# Antibody replacements against a bacterial hemerythrin-like domain-containing protein

The target is a bacterial hemerythrin-like domain-containing protein: MAIVCWDGSLKIGVEAVDAQHRYLFEIINNMQGKLALGHASEALLDGLDSMRTYARYHFETEEGLLEEQGYPELRAHRQAHQEFLEALERLSGQAASPELAHQALGFLLSWLAGHIQAMDGRYAPFLAERGVR

The starting antibody Fv, with VH and VL each numbered sequentially, is: VH: QVQLQESGAELMKPGASVKLSCKTSGYNLTKYVMEWLKQRPGHGLEWVGEIFVQMAAEKYNEKFKGRATFTADTSSNMAYMQLSSLTTEDSAIYYCARVDYNSGKGIDYWGQGTSVTVSS VL: DIVMTQSPSSLSVSAGEKVTLSCKSSQSLVYYYDKKNYLAWYQQKPGQAPKLLIYGASTRASGVPDRFTGSGSGTDFTLTISSVQAEDLAVYYCQNTQFKPRTFGAGTKLELK

Modelled complex:
């Protein structure tokens, strides 16, 4: 079973955000495990449902912190979050299959890691400068 | 069947602390946001705050910040709210409630409420 | 904090009548990025905890009779009961589910003549 790569290199430096990022990767790891056992429909349906709830909560946390601190690129950050949620809805609207489960898993992993590195990484020094931990 | 069962009525003195409990059954407490609400006669419903155990997250209404604390014991399916430095203004019915983010972030299940009375 | 204003504060009607309850928010409850309204309605009967009636401004919660209809958008929302039944005696609350704190209106008390 491949381990999804949440590690210290993805830390943003805000305790609540880092903890929530880790739990989003745990959802992906659970999907990976179920898919490896041949439970593609369960992996997909449970994983997308969980991601929809947890990602939305997490986005509220991030956007709230950024808004409180006046982050100049908050609008772009919110748009990226909304595009992710729309992609989740599109995946949820398709018939479950092993092929769709593999596609969903690849998308979730690529998006989450890429978003943290690129966009969350950009706000990290902004928050650190303001003493947000 | 989802249920939230709250602890019994509390009679308290000003300055004391109270710890209210909420026993959950029929769902995984860690997977849903739990809100705590206050209802005083004539004042309607007031949001005290929330806890999301799976995300290690808590948020408090500023009115209660520093006095209210949310905790949970997932092994016993229990959630708790502690409220310190009680005044007569804290006399109210307190609810624990489950939030469903897939239902417009609405509260889909409520506890029956715990009456707290603070009097000298 | 978002202020939720409900009107009327109380209403006395006969069984079978149509009623309309108003809820207004101090800011739009439409989230710009998903275009959804984050407004919930609850019913609280005497001696009971509140019960979810409507979420997303217009979606009935499971088991809620179709005589209850939510409508409105932005800052102005309405709960309509098309033919009031005796069991509808309650206080009705709206709640902002867009912003934290998740503020409530003061309630509309529905009484039957």
């Amino acid at each position: 079973m491949a381990i999804v790569c949440w590690d210290g290199s993805l830390k943003i430096g805000v305790e609540a955000v880092d903890a929530q990022h880790r739990y989003l990767f745990e959802i992906i790891n659970n999907m990976q495990g179920k898919l490896a056992l041949g439970h593609a429909s369960e992996a997909l349906l449970d994983g997308l449902d969980s991601m929809r709830t947890y990602a939305r909560y997490h986005f509220e946390t991030e956007e709230g912190l950024l808004e409180e601190q006046g982050y100049p690129e908050l609008r772009a950050h919110r748009q990226a979050h909304q595009e992710f949620l729309e992609a989740l809805e599109r995946l949820s609207g398709q018939a479950a299959s092993p092929e769709l489960a593999h596609q969903a898993l690849g998308f979730l992993l690529s998006w989450l890691a890429g978003h943290i590195q690129a966009m969350d990484g950009r706000y990290a020094p902004f928050l650190a400068e303001r003493g947000v931990r | 069947q989802v249920q939230l069962q709250e602890s019994g009525a509390e009679l308290m003195k000003p300055g004391a602390s109270v710890k209210l409990s909420c026993k959950t059954s029929g769902y995984n407490l860690t997977k849903y946001v739990m809100e705590w609400l206050k209802q005083r006669p004539g004042h309607g419903l007031e949001w005290v705050g929330e806890i999301f155990v799976q995300m290690a997250a808590e948020k408090y209404n500023e009115k209660f910040k520093g006095r209210a604390t949310f905790t949970a014991d997932t092994s016993s399916n229990m959630a708790y709210m502690q409220l310190s430095s009680l005044t007569t203004e804290d006399s109210a019915i307190y609810y624990c409630a489950r939030v469903d983010y897939n239902s417009g972030k609405g509260i889909d299940y409520w506890g029956q409420g715990t009456s707290v009375t603070v009097s000298s | 904090d978002i202020v939720m204003t409900q009107s009327p504060s109380s209403l006395s009607v006969s069984a079978g009548e149509k009623v309309t309850l108003s809820c207004k928010s101090s800011q739009s409850l439409v989230y710009y990025y998903d275009k959804k309204n984050y407004l919930a309605w609850y019913q609280q009967k005497p001696g009971q905890a509140p019960k979810l009636l409507i979420y997303g401004a217009s979606t009935r919660a499971s088991g809620v009779p179709d005589r209850f209809t939510g409508s409105g958008s932005g800052t102005d929302f309405t709960l309509t009961i098309s033919s009031v039944q005796a069991e509808d005696l309650a206080v009705y609350y709206c709640q902002n589910t867009q912003f934290k704190p998740r503020t409530f209106g003061a309630g509309t008390k529905l009484e039957l003549k």

All structures and outcomes here come from computation, not from measurement.

## VH Lys105Arg

VH Lys105Arg is disfavored by the calculation relative to the starting design, our first baseline. Both lysine and arginine at this CDR-H3 position form a salt bridge with target Glu60. The contacts do not explain the difference, but conserving the charge is evidently not enough.

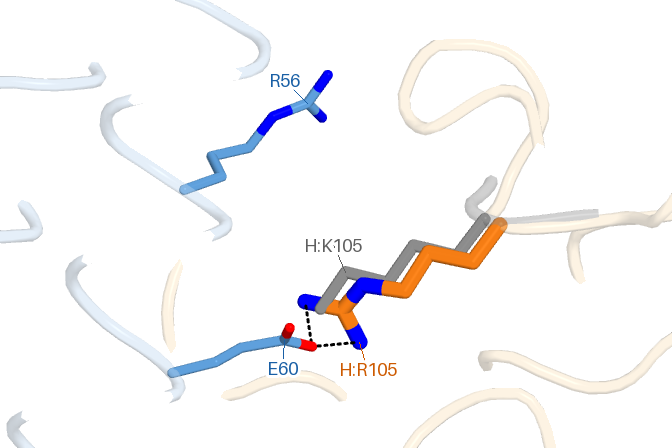
VH Lys105Arg beside target Arg56 and Glu60, with the old side chain in gray, the new one in orange and target residues in blue. The close-ups each come from a single predicted structure, whose polar contacts are dashed; only those that persist from model to model count as bonds in the text.

## VH Lys59Thr

With VH Lys59Thr, predicted affinity decreases sharply. The CDR-H2 lysine pairs with target Glu68, whereas the short, neutral threonine only grazes target Tyr57. VH Met55 also leaves Tyr57, and VL Lys100 loses its salt bridge to target Glu60, so the cost may arise partly beyond the replaced residue.

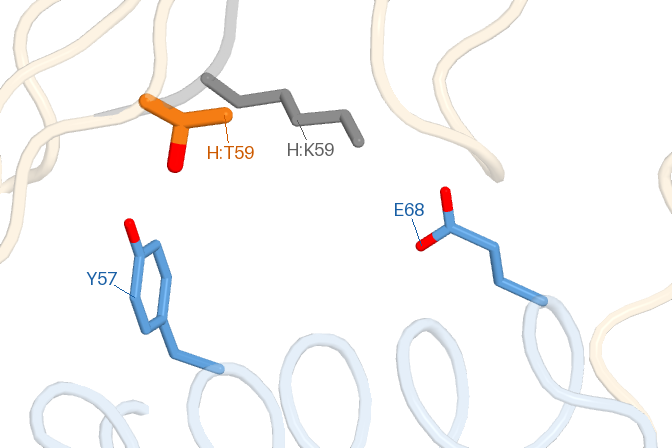
VH Lys59Thr with target Tyr57 and Glu68.

## VL Arg102Thr

VL Arg102Thr, in CDR-L3, is computed to be unfavorable. Arginine forms a salt bridge with target Glu60, while threonine makes no lasting contact, probably for lack of both reach and charge. Elsewhere, VH Lys59 trades target Glu68 for Tyr57 and Thr61.

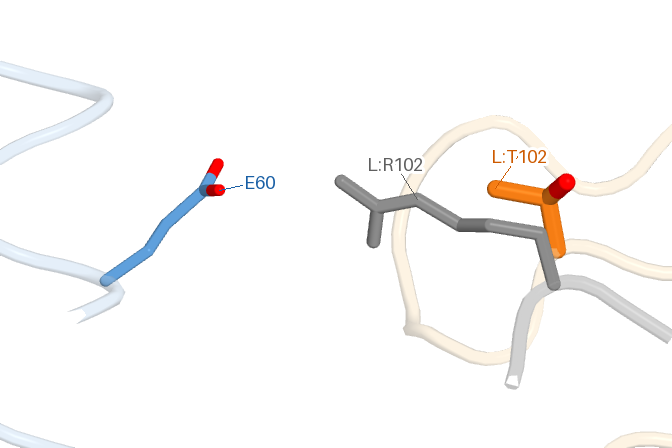
VL Arg102Thr with target Glu60.

## VH Tyr101Lys

Predicted affinity decreases for VH Tyr101Lys. This CDR-H3 tyrosine lies against target Thr53, Arg56, Tyr57 and Glu60, with a hydrogen bond to Glu60 and a backbone hydrogen bond to Arg56. Lysine merely brushes target Arg52, Thr53 and Tyr54. A flexible cation seems a poor substitute for the broad ring, even with an acid nearby.

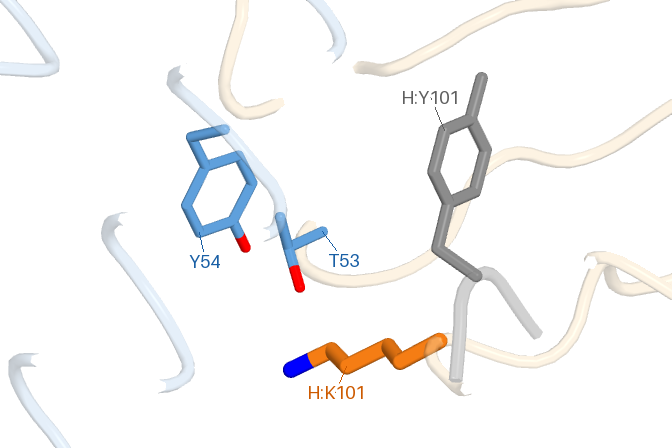
VH Tyr101Lys with target Thr53 and Tyr54, the old binder overlaid on the new pose.

## VH Tyr101Gly

The calculation disfavors VH Tyr101Gly. Without the side chain, only a faint contact with target Thr53 remains. The pose shifts, and VH Lys105 loses its salt bridge to target Glu60. Both replacements at this position suggest that tyrosine's packing and hydrogen bonding help seat the antibody.

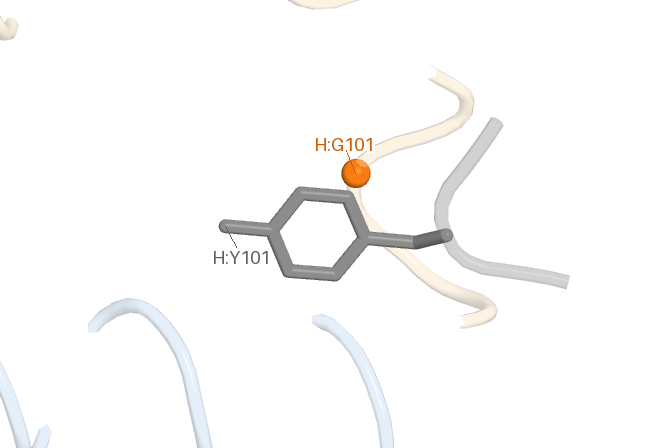
VH Tyr101Gly, the old binder overlaid on the new pose, with no target residue near enough to draw.

## VH Lys31Ala

VH Lys31Ala leaves predicted affinity about the same, and the baseline keeps lysine. In this pose the CDR-H1 residue is peripheral: lysine skims target Tyr54, and alanine skims Thr53 and Tyr54. The salt bridge from VH Lys59 to target Glu68 disappears without evident cost, so its loss alone probably does not explain the VH Lys59Thr result.

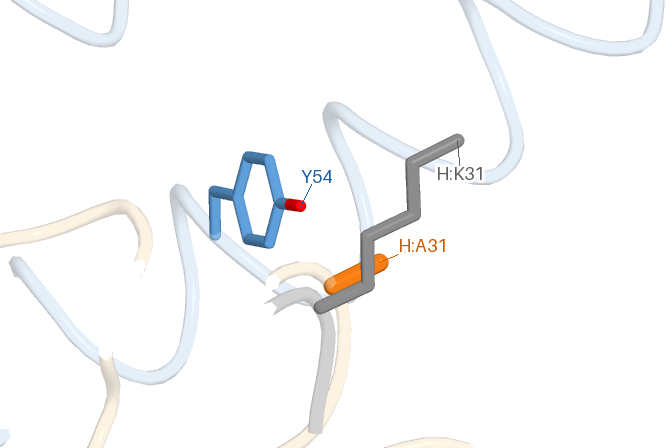
VH Lys31Ala with target Tyr54.

## VL Tyr32Glu

VL Tyr32Glu is favored by the calculation and becomes the baseline. The CDR-L1 tyrosine hardly engages target Arg75, but glutamate forms a salt bridge with it. Turning a marginal contact into a complementary charge pair plausibly accounts for the gain.

Other contacts rearrange too. VH Met55 now rests against target His58, and VL Tyr38 hydrogen-bonds to target Arg56. The salt bridges from VH Lys59 to target Glu68 and from VL Arg102 to target Glu60 drop out, so the latter may not be the whole reason arginine is preferred there.

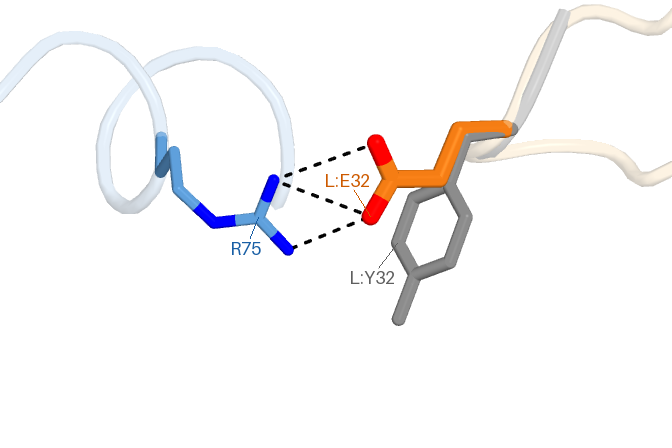
VL Tyr32Glu with target Arg75.

## VH Val33Met

Against the new baseline, VH Val33Met is computed to be unfavorable. Either side chain at this CDR-H1 position contacts target Tyr57, but the mutant loses the salt bridge between VL Lys100 and target Glu60. The longer methionine finds no new partner and may disturb a space that compact valine already fills.

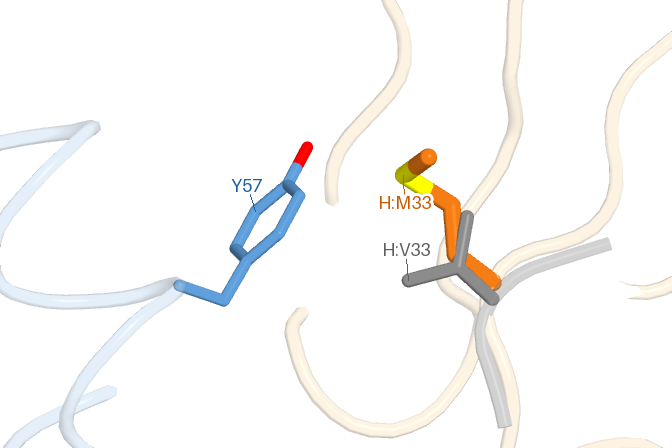
VH Val33Met with target Tyr57.

## VH Ala57Asn

The calculation is indifferent to VH Ala57Asn, which is not carried forward. In CDR-H2, asparagine preserves alanine's packing against target Tyr57 and adds a hydrogen bond to it, while VH Asn102 switches from target Asp49 to Thr53 and Arg56. An added hydrogen bond need not help, since polar groups must give up water to form it.

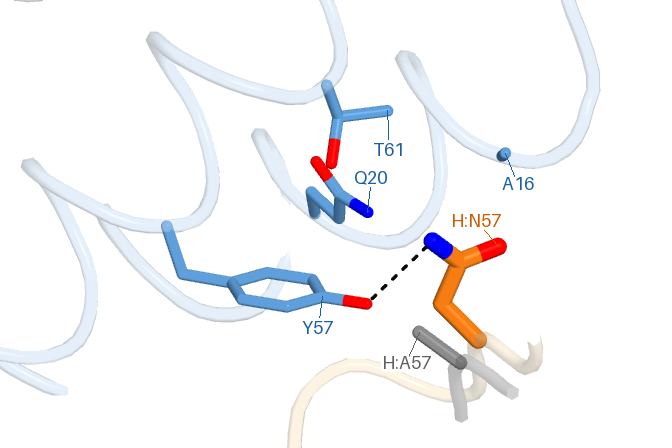
VH Ala57Asn with target Ala16, Gln20, Tyr57 and Thr61.

## VL Tyr33Trp

VL Tyr33Trp is strongly disfavored by the calculation. The CDR-L1 tyrosine hydrogen-bonds to target Arg75 and lies along Arg78, Gln79 and Gln82. Tryptophan gives these up for target Leu85, and VH Lys105 loses its salt bridge to target Glu60. The larger ring, lacking a hydroxyl, apparently cannot occupy the same polar site.

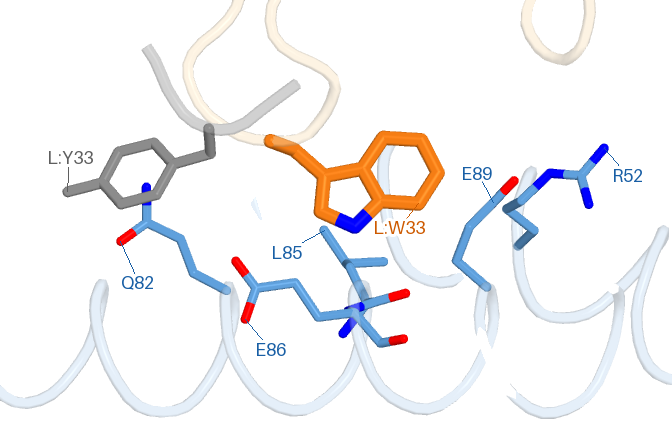
VL Tyr33Trp with target Arg52, Gln82, Leu85, Glu86 and Glu89, the old binder overlaid on the new pose.

## VH Lys105His

For VH Lys105His, predicted affinity decreases. The baseline lysine pairs with target Glu60 while sitting close to the like charge of target Arg56. Histidine, shorter and mostly neutral, packs against Arg56 but forfeits the salt bridge. Taken with the arginine mutant, this suggests that both the charge and the shape of lysine matter.

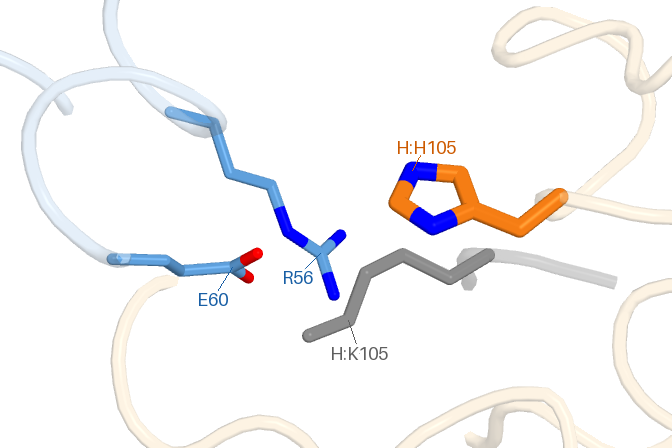
VH Lys105His with target Arg56 and Glu60.

## VH Gln54Trp

VH Gln54Trp is computed to be roughly neutral, so the baseline stands. The CDR-H2 glutamine contacts target Tyr54, and tryptophan reaches target Tyr23 as well. However, VH Met55 loses target His58 and VH Tyr101 loses target Thr53, which may cancel the benefit of extra aromatic packing.

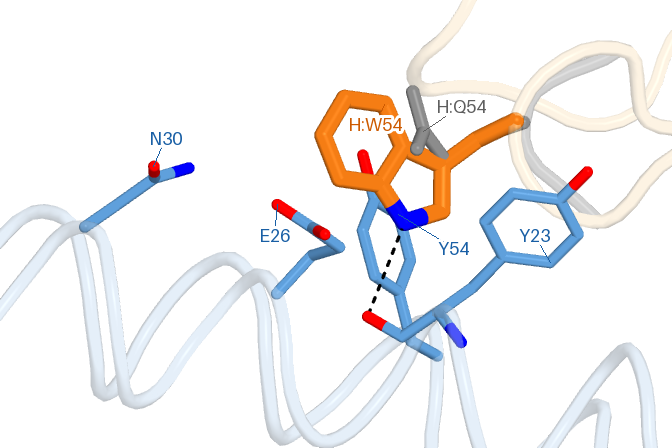
VH Gln54Trp with target Tyr23, Glu26, Asn30 and Tyr54.

## VH Glu50Ser

The calculation disfavors VH Glu50Ser. This CDR-H2 glutamate hydrogen-bonds to target Tyr57, whereas serine has no stable partner on the target. A carboxylate is a good acceptor for a tyrosine hydroxyl, and serine is probably too short to take over.

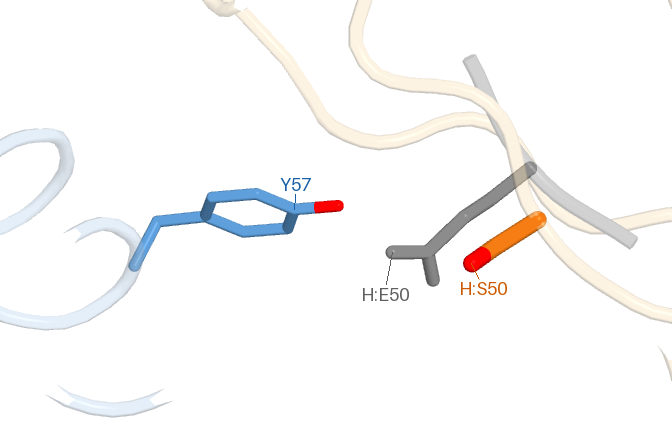
VH Glu50Ser with target Tyr57.

## VL Tyr31Ser

Predicted affinity decreases with VL Tyr31Ser. Tyrosine hydrogen-bonds to target Glu63, while serine bonds to target Arg56 instead. Its CDR-L1 neighbors also change partners: VL Glu32 loses its salt bridge to target Arg75, and VL Tyr33 leaves target Arg78 and picks up Phe59 and Glu63. The original ring may help keep the loop aligned.

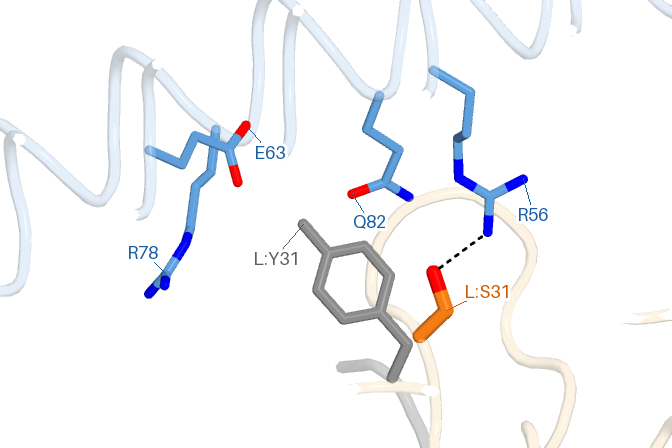
VL Tyr31Ser with target Arg56, Glu63, Arg78 and Gln82.

## VH Asn102Gln

VH Asn102Gln is computed to be favorable and joins VL Tyr32Glu in the baseline. Longer by one methylene, the CDR-H3 amide still hydrogen-bonds to target Asp49 and now also contacts target Tyr54.

The pose shifts. VH Met55 gains a backbone hydrogen bond to target Gln20, and VH Lys59 engages target Tyr57 and Thr61, while Tyr57 loses its packing with VH Val33 and its hydrogen bond with VH Glu50. The gain may reflect this reseating as much as the added reach.

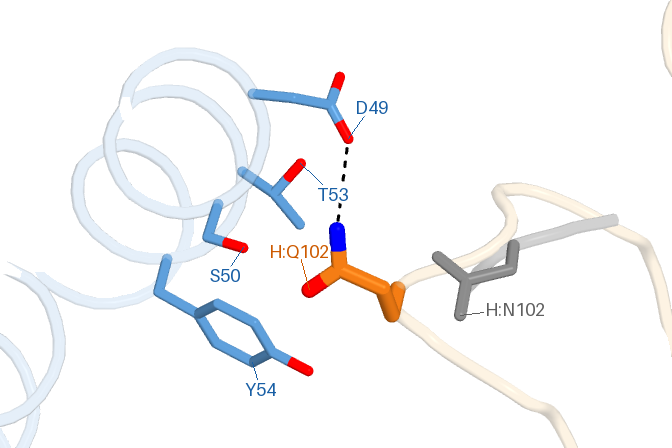
VH Asn102Gln with target Asp49, Ser50, Thr53 and Tyr54, the old binder overlaid on the new pose.

## VH Gln54Gly

With VH Gln54Gly, predicted affinity increases, and the replacement is kept. Glutamine in the baseline leans on target Tyr23, whereas glycine scarcely meets Tyr23 or Tyr54.

The pose shifts again. VH Thr30 gains a backbone hydrogen bond to target Tyr54, and VH Lys31 forms a salt bridge with target Asp46 and a hydrogen bond with Ser50. The contacts just acquired by VH Met55 and VH Lys59 are lost. Removing the side chain, or freeing the backbone, plausibly lets neighboring CDR-H1 settle onto the target helix.

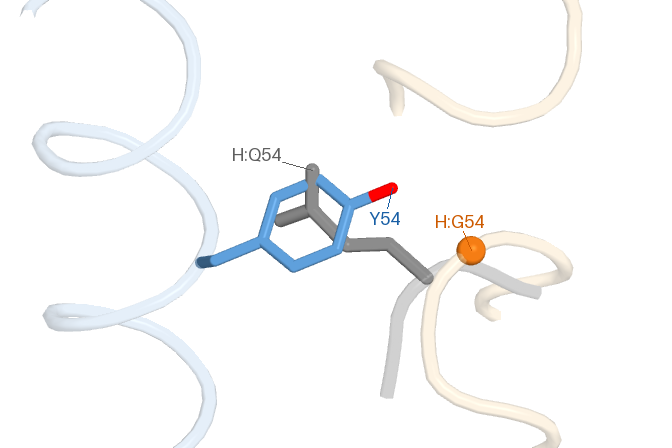
VH Gln54Gly with target Tyr54, the old binder overlaid on the new pose.

## VL Tyr32Glu + VH Asn102Gln + VH Gln54Gly

The best design overall carries these three replacements, and the calculation strongly favors it over the start. Its interface is modelled with confidence, and its sequence is: VH: QVQLQESGAELMKPGASVKLSCKTSGYNLTKYVMEWLKQRPGHGLEWVGEIFVGMAAEKYNEKFKGRATFTADTSSNMAYMQLSSLTTEDSAIYYCARVDYQSGKGIDYWGQGTSVTVSS VL: DIVMTQSPSSLSVSAGEKVTLSCKSSQSLVYEYDKKNYLAWYQQKPGQAPKLLIYGASTRASGVPDRFTGSGSGTDFTLTISSVQAEDLAVYYCQNTQFKPRTFGAGTKLELK

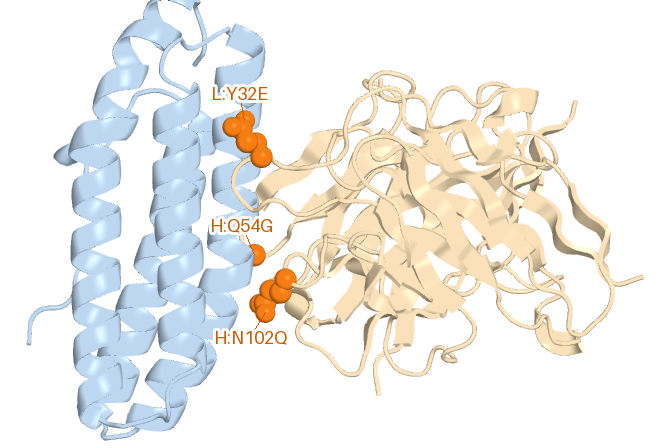
The whole final complex, with the target in pale blue, the binder in pale orange and side chains that differ from the start as orange spheres.

## What this target wants from a binder

The predictions favor aromatic and hydrophobic packing around target Tyr54 and Tyr57. VH Phe52 and Met55 cover both, while Tyr57 also meets compact VH Val33, the acceptor VH Glu50 and the ring of VH Tyr101. Target Glu60 is best served by positive side chains, pairing in the final model with VH Lys105, VL Lys100 and VL Arg102. Lysine is also preferred to threonine at VH 59, although the final contacts do not show why.

Around this core, the calculation favors an acid at VL 32 facing target Arg75, flanked by tyrosines that reach target Glu63, Arg78, Gln79 and Gln82. It prefers the longer amide at VH 102, which finally hydrogen-bonds to target Asp49, Arg52 and Thr53, and glycine at VH 54, which appears to let VH Lys31 reach target Asp46.

The predictions argue against enlarging VH Val33 or VL Tyr33, removing the rings of VH Tyr101 or VL Tyr31, shortening VH Glu50 or VL Arg102, and assuming that arginine can stand in for VH Lys105.